The binder covers a mixed stretch of surface on RecO, a DNA repair protein from Candidatus Wolfebacteria. Hydrophobic side chains cluster on one side, and loops and strands with exposed backbone and acidic groups lie alongside.

The target sequence, possibly one domain of the protein: MIEYFTKALVLDQENSGEFDKLIFFYTEDLGKVVAKAKSIRKITSKLASQLEPLNFVRVRLVKKNGFQVVDALAFDKIKASQPALELVRFIKEMTFELQPDRKFWLLIRKTFQNLKNNKKFSYKPLLKALGFALDFARCSVCDSKFVVYFSKTEQVFLCRRCAPTPIKDFIEIN

The starting design, a 73-residue minibinder: PKEELEIMLEILEKGENKKVIELLYAFIEKKIKDPDKRKRFKSRLRQAEANTNPGLQKKGLFYLIKSLIKDVQ

This is the structural model for those sequences.
């Protein structure tokens, strides 16, 4: 049994059985981690409020066969908004378990601080940090160099003209 | 044509991204007759090839292959 103590962003949660949840983190030290929070759905759980999506936490994890959350303390709570929820979904969908990237972690921190301060942010630095060659991006439909949207699922860029319905997983990159 | 693409999915699942990229370049040149489609599929392949993250590269190649399967029927 190995213990980890790391800063993390709570990306999402899913119910697991009657009383438990799976908590999705992007962690400073481990990258993306999916961990079980036992008994988190009980009305008396103090841990539940700490593990809400959009919380930055100091989390204690144990690994045996899988990860379990044993303690968490929020040190920053980002108010829910459509841009904030879109950003945590982006991080969840575009990262892989146990692939830490400290520069990406710091960029996440900076981006959420901009959101907290009502400052505009661009997905371009995040996409670049994830390895996309933005300077050479072309619309996957018409080959325009004037790309505006990125599909998280298909990992294609689209210009404004070619990004029609139904597009569920697009972000506006500027 | 579809069977060839499905074999590429099996190779991709083994993590052999570079081999899949090579096979896709050859497939697009040989099997995609429309020059505009060929150019667009090549551009999409070049984007995936340039990605420095092997996991995201694999995911991009997967969806490119799925798009090609739909195109060739």
């Amino acid at each position: 049994m190995i213990e980890y103590f790391t800063k993390a962003l709570v990306l999402d949660q899913e119910n697991s059985g009657e009383f438990d949840k799976l908590i999705f983190f992007y962690t400073e030290d481990l990258g993306k981690v999916v961990a079980k929070a036992k008994s988190i759905r009980k009305i008396t759980s103090k841990l539940a409020s700490q593990l809400e999506p959009l919380n930055f936490v100091r989390v204690r994890l144990v690994k045996k066969n899988g990860f379990q959350v044993v303690d968490a303390l929020a040190f920053d709570k980002i108010k829910a908004s459509q841009p904030a929820l879109e950003l945590v979904r982006f991080i969840k969908e575009m990262t892989f378990e146990l692939q830490p990237d400290r520069k990406f972690w710091l960029l996440i921190r900076k981006t959420f601080q901009n959101l907290k301060n009502n400052k505009k942010f661009s997905y371009k630095p995040l996409l670049k940090a994830l390895g996309f060659a933005l300077d050479f991006a072309r619309c996957s439909v018409c080959d325009s160099k004037f790309v505006v949207y990125f599909s998280k699922t298909e990992q294609v860029f689209l210009c404004r003209r070619c990004a029609p319905t139904p597009i569920k997983d697009f972000i506006e990159i500027n | 044509p579809k069977e060839e693409l499905e074999i590429m999915l099996e190779i991709l699942e083994k993590g052999e991204n570079k081999k899949v990229i090579e096979l896709l370049y050859a497939f697009i040149e040989k099997k995609i007759k429309d020059p505009d489609k060929r150019k667009r599929f090549k551009s999409r392949l070049r984007q995936a090839e340039a990605n420095t993250n092997p996991g995201l590269q694999k995911k991009g190649l997967f969806y490119l292959i799925k798009s090609l399967i739909k195109d060739v029927q």

All structures here are computed, and every rise or fall in binding reflects a model's assessment of the interface, not a measurement.

From the binder's helix 3, K39 forms a salt bridge with target D143, R40 hydrogen-bonds to the backbone of V141, R44 rests on V156 and Q47 on F157. In the following loop, N51 and T52 meet target G131. From helix 4, L56 nestles among target M94, F96, L130 and F132, K59 bonds to the backbone of E93, and Y63 lies against T153 and E154.

Each variant is compared with the parent sequence, the best design up to that point.

## Variant 1: R40N and K59S

With R40N and K59S, computed binding goes down sharply. N40 keeps the hydrogen bond to the target's V141 backbone. S59, however, bonds to target Q155 instead of E93, and binder L56 loses its backbone bond to Q155. Both changes replace long, positive side chains with short, neutral ones, so lost reach or charge could be responsible.

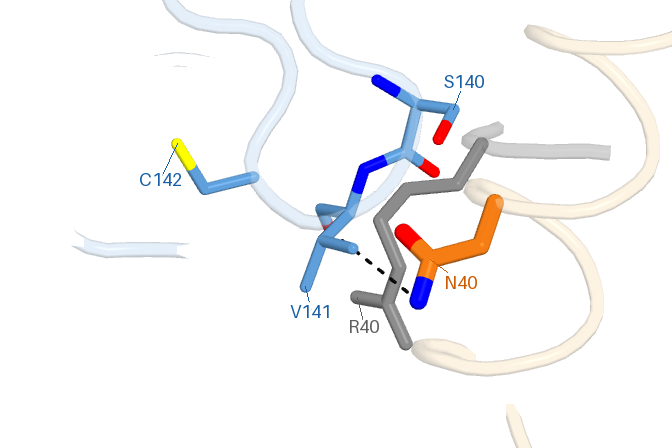
R40N beside target S140, V141 and C142, with the old side chain gray, the new one orange and target residues blue. These views use one predicted model apiece and draw its polar contacts as dashes; the text follows the consensus of the predictions, so the two can differ.

## Variant 2: L56A and G60K

The pair L56A and G60K ranks far worse, and the model cannot place the binder reliably. Alanine is too small to fill leucine's place in the target's hydrophobic cluster, a plausible cause. Yet lysine also adds bulk and charge where G60 only grazed target Q155, and the effects cannot be separated.

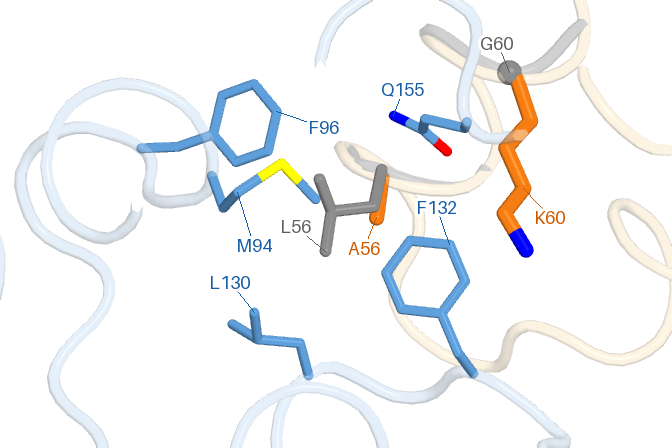
L56A and G60K laid onto the parent's pose, with target M94, F96, L130, F132 and Q155.

## Variant 3: L56R and Y63V

Combining L56R with Y63V gives a design that comes out behind in the prediction. R56 leaves the hydrophobic cluster and only brushes target K128 and G131, while V63 loses target T153 and E154. Helix 3 also gives up contacts with target D143, V141 and F157. Burying a charge is costly, which may explain the shift.

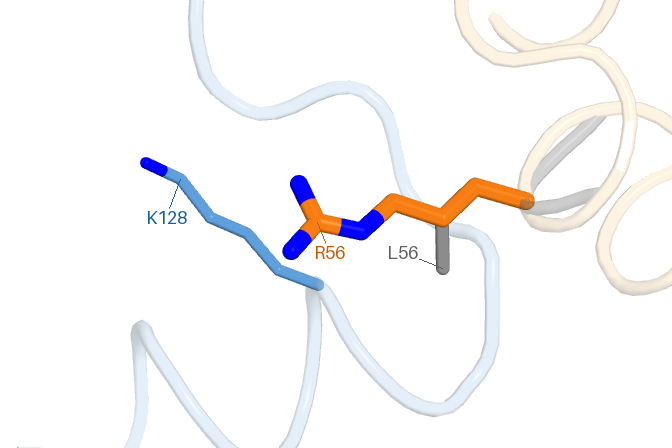
L56R near target K128, with the old binder laid onto the new pose.

## Variant 4: N51A

N51A leaves computed binding about level. Alanine makes only slight contact with target L130 and G131, but binder T52 gains hydrogen bonds to the backbone of A129 and L130. The asparagine side chain seems dispensable, perhaps because its neighbour compensates. The parent sequence keeps N51.

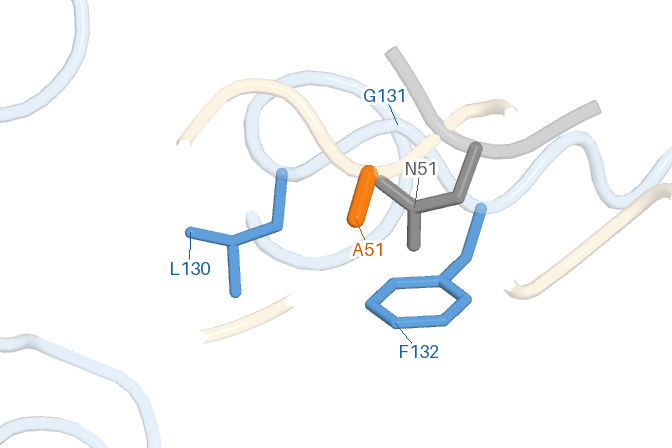
N51A with target L130, G131 and F132.

## Variant 5: R40Y and N51Q

A binder carrying R40Y and N51Q is less likely to bind, by the model. Y40 trades target V141 for contact with S140 and a hydrogen bond to E154. Q51 stays against target G131 and adds a bond to the L130 backbone. Meanwhile, binder K39 loses its salt bridge and Y63 its contact with target E154. The new bonds apparently do not repay these losses.

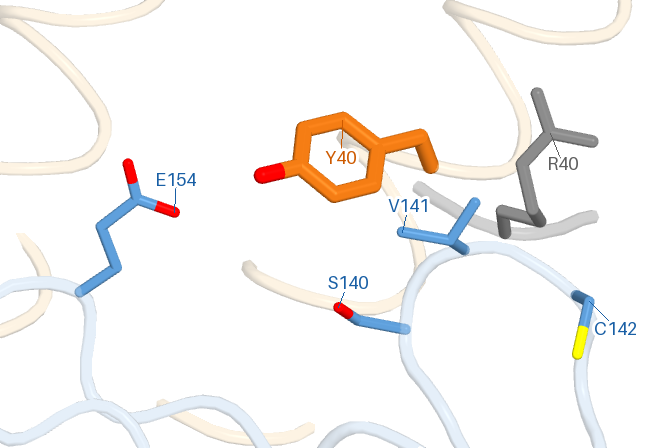
R40Y among target S140, V141, C142 and E154.

## Variant 6: R40Q and L56F

R40Q together with L56F falls far behind in the prediction, with no dependable binding arrangement. Phenylalanine is hydrophobic like leucine, but its rigid ring may fit the target's cluster poorly. Replacing R40, which held target V141, could also contribute.

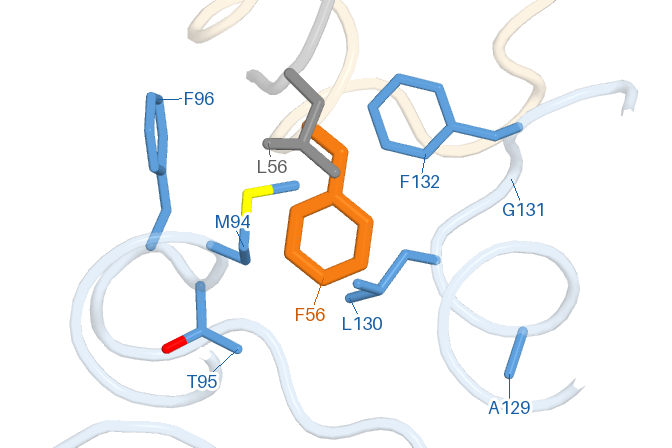
L56F with target M94, T95, F96 and A129 through F132.

## Variant 7: K39R, R44I and L56F

Computed binding drops steeply with K39R, R44I and L56F. The model again finds no trustworthy placement, so it cannot tell us whether R39 would retain target D143, or I44 target V156. L56F is shared with the previous variant, which casts suspicion on the ring without isolating it.

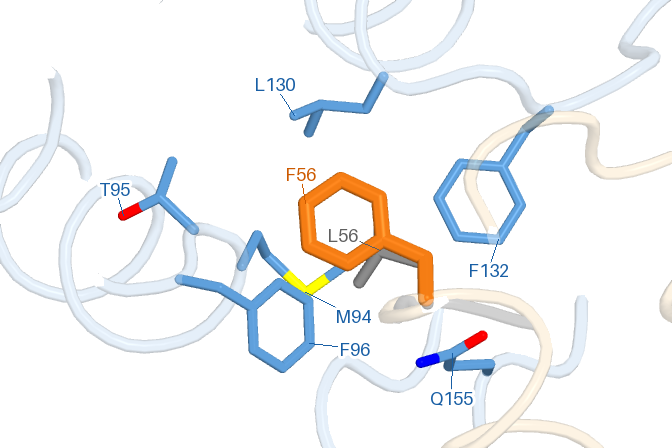
L56F laid onto the parent's pose, with target M94, T95, F96, L130, F132 and Q155.

## Variant 8: G55E and L64F

The design with G55E and L64F ranks worse. G55 lay at the edge of target F96, whereas E55 finds no steady partner. F64 just reaches target Q155, where L64 had no consistent contact. The binder sits differently overall, but these sparse contacts do not explain why.

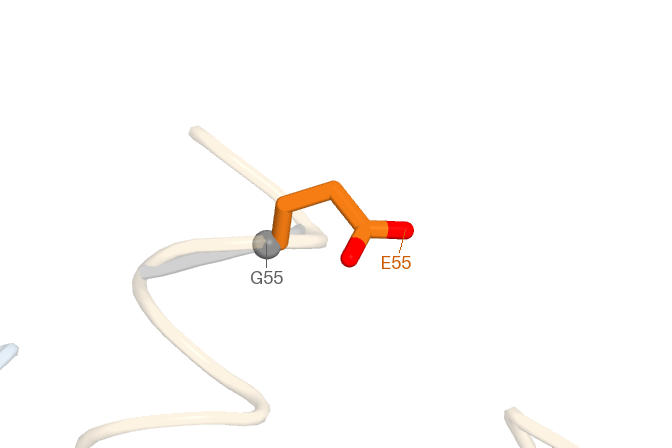
G55E, with the old binder laid onto the new pose and no target residue close enough to draw.

## Variant 9: N53R and G60Q

With N53R and G60Q, computed binding goes up. In the binder's loop, N53 only skimmed the target, but R53 forms a salt bridge with D101, bonds to the A129 backbone and leans on L130. Q60 supplies a side chain that rests on target F132 and Q155.

Helix 3 adjusts too: S43 bonds to target D143, and Q47 moves from F157 to A137 and R138. The K39 salt bridge and L56 backbone bond disappear. Either change could drive the gain, and both enter the new parent sequence.

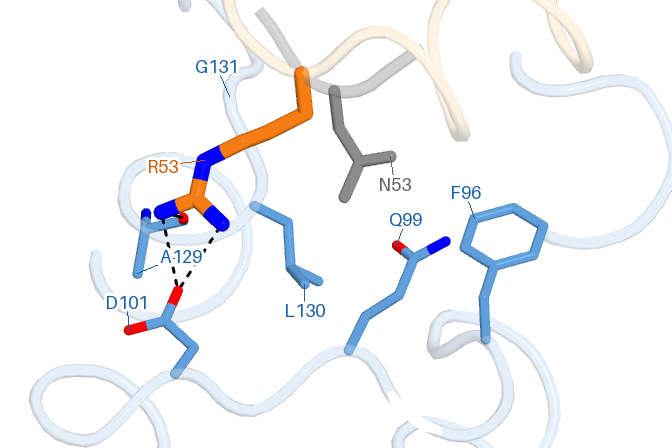
N53R with target F96, Q99, D101, A129, L130 and G131.

## Variant 10: A50H

A50H comes out ahead in the prediction. Alanine, on helix 3, scarcely reached target G131 and A133. Histidine lays its ring against target F136, and binder R46 now meets F136 as well. Covering this aromatic side chain is the likely benefit, and since the change comes alone, it earns the credit. H50 joins the parent sequence.

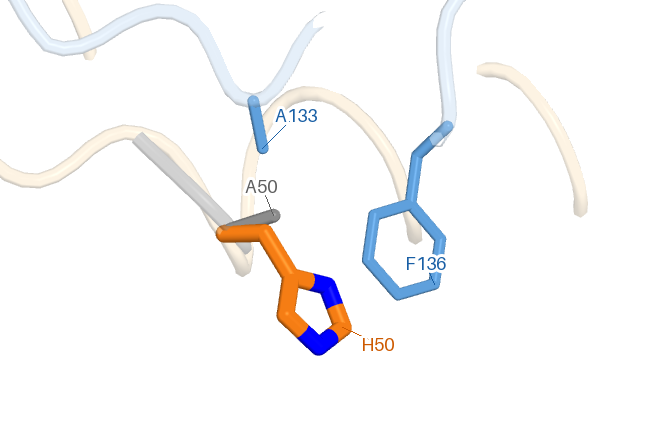
A50H beside target A133 and F136.

## Variant 11: R46E, Q47L and R53N

R46E, Q47L and R53N together make the design more likely to bind, by the model. L47 gives up glutamine's bond to the target's R138 backbone but spans F136 and F157, a natural setting for a hydrophobic side chain. E46 still lies against target F136. The restored N53 loses the salt bridge to target D101 and bonds to the L130 backbone.

Elsewhere, binder K39 regains its salt bridge, S43 meets target R138, and Q60 leaves target F132. No single change can claim the gain, though R53 evidently is not essential. This variant becomes the parent sequence.

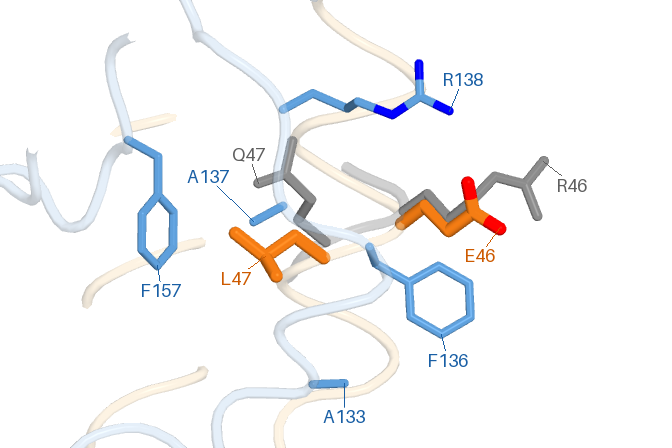
Q47L and R46E with target A133, F136, A137, R138 and F157.

## Variant 12: R44K

After R44K, the design ranks about the same. Lysine rests on target S140 where arginine rested on V156. Both are long and positive, and the exact contact seems to matter little. The parent sequence retains R44.

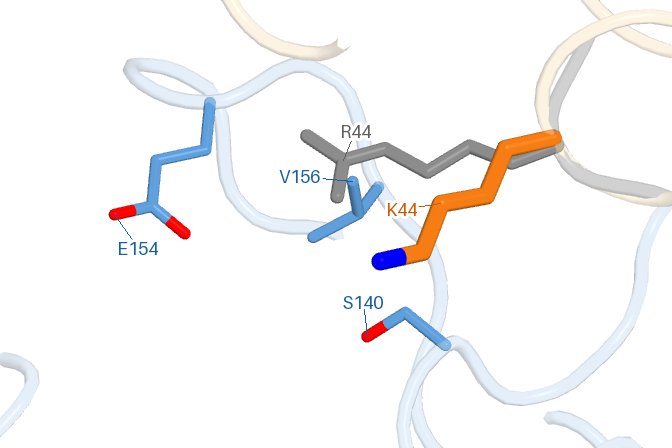
R44K near target S140, E154 and V156.

## Variant 13: N51W

N51W sends computed binding far down, leaving the binder's placement uncertain. N51 sits directly against target G131, probably with little room for tryptophan. Crowding would fit the earlier results: small alanine was tolerated, and longer glutamine appeared in a variant that ranked worse.

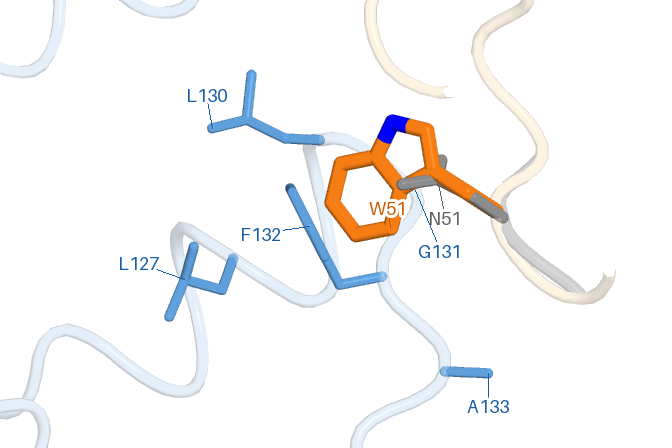
N51W laid onto the parent's pose, with target L127, L130, G131, F132 and A133.

## Variant 14: H50W and K59Y

With H50W and K59Y, the design is much less likely to bind, by the model, and no convincing complex emerges. Tryptophan may be too large for histidine's place beside target F136. Tyrosine lacks the flexible, charged arm with which K59 reached the target's E93 backbone. Either could be the cause.

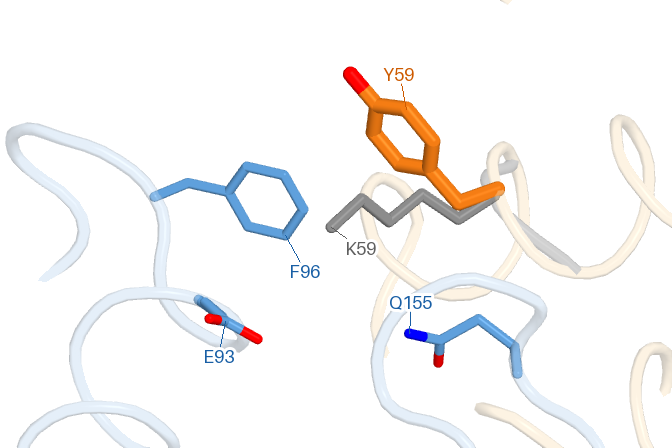
K59Y laid onto the parent's pose, with target E93, F96 and Q155.

## Variant 15: K39E, R44K and N53Q

The combination of K39E, R44K and N53Q ranks worse. E39 puts a negative charge beside target D143, turning a salt bridge into likely repulsion. Q53 exchanges the bond to the target's L130 backbone for contact with F96 and a bond to Q99. K44 again meets target S140, and since that change was neutral alone, the other two are the stronger suspects.

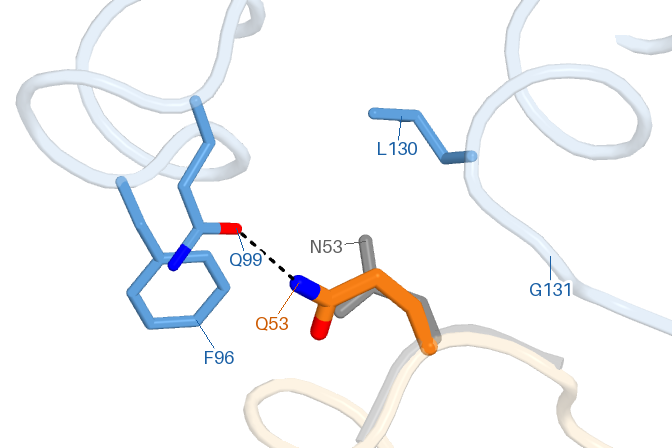
N53Q with target F96, Q99, L130 and G131.

## Variant 16: N53D

N53D finishes far behind in the prediction, and the model settles on no reliable placement. Aspartate is nearly the same shape as asparagine, but its charged side chain cannot donate a hydrogen bond to the target's L130 backbone. It may also be repelled by target D101, the earlier partner of R53.

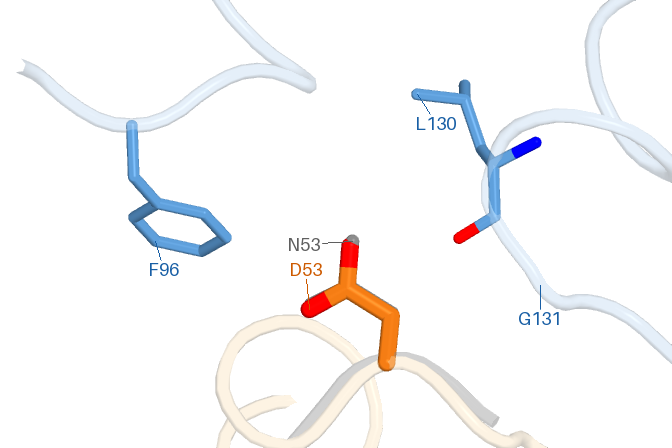
N53D laid onto the parent's pose, with target F96, L130 and G131.

## What the target wants

The best design is variant 11, which carries R46E, Q47L, A50H and G60Q relative to the start. It ranks far better than the starting design, and the model is confident in its interface.

Its sequence: PKEELEIMLEILEKGENKKVIELLYAFIEKKIKDPDKRKRFKSRLELAEHNTNPGLQKKQLFYLIKSLIKDVQ

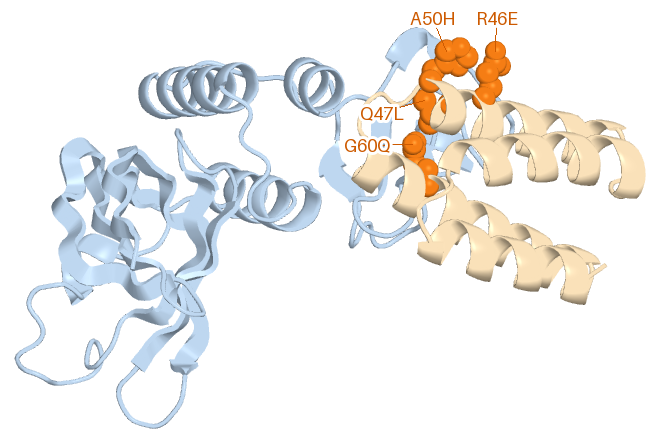
The final complex, with the target pale blue, the binder pale orange and side chains that differ from the start as orange spheres.

The predictions favor covering two hydrophobic areas of the target. Binder L56 occupies the cluster of M94, F96, L130 and F132, and every variant replacing it ranks lower, though always with other changes. Target F136 and F157 suit a leucine at binder position 47 and a histidine at 50, with E46 alongside.

Around these areas, the predictions favor a positive side chain at 39 facing target D143, with S43 bonding to the same residue. R40 and K59 reach the target's backbone, while Q60 and Y63 cover target T153 through Q155. Position 44 accepts arginine or lysine. The binder's loop does best with a small or modest side chain at 51 and a hydrogen-bond donor such as asparagine at 53.

The clearest things to avoid are tryptophan at 51 and aspartate at 53, each sharply lowering computed binding alone. Combined changes also caution against a negative charge at 39, replacing R40 or K59, and making position 56 smaller, charged or aromatic.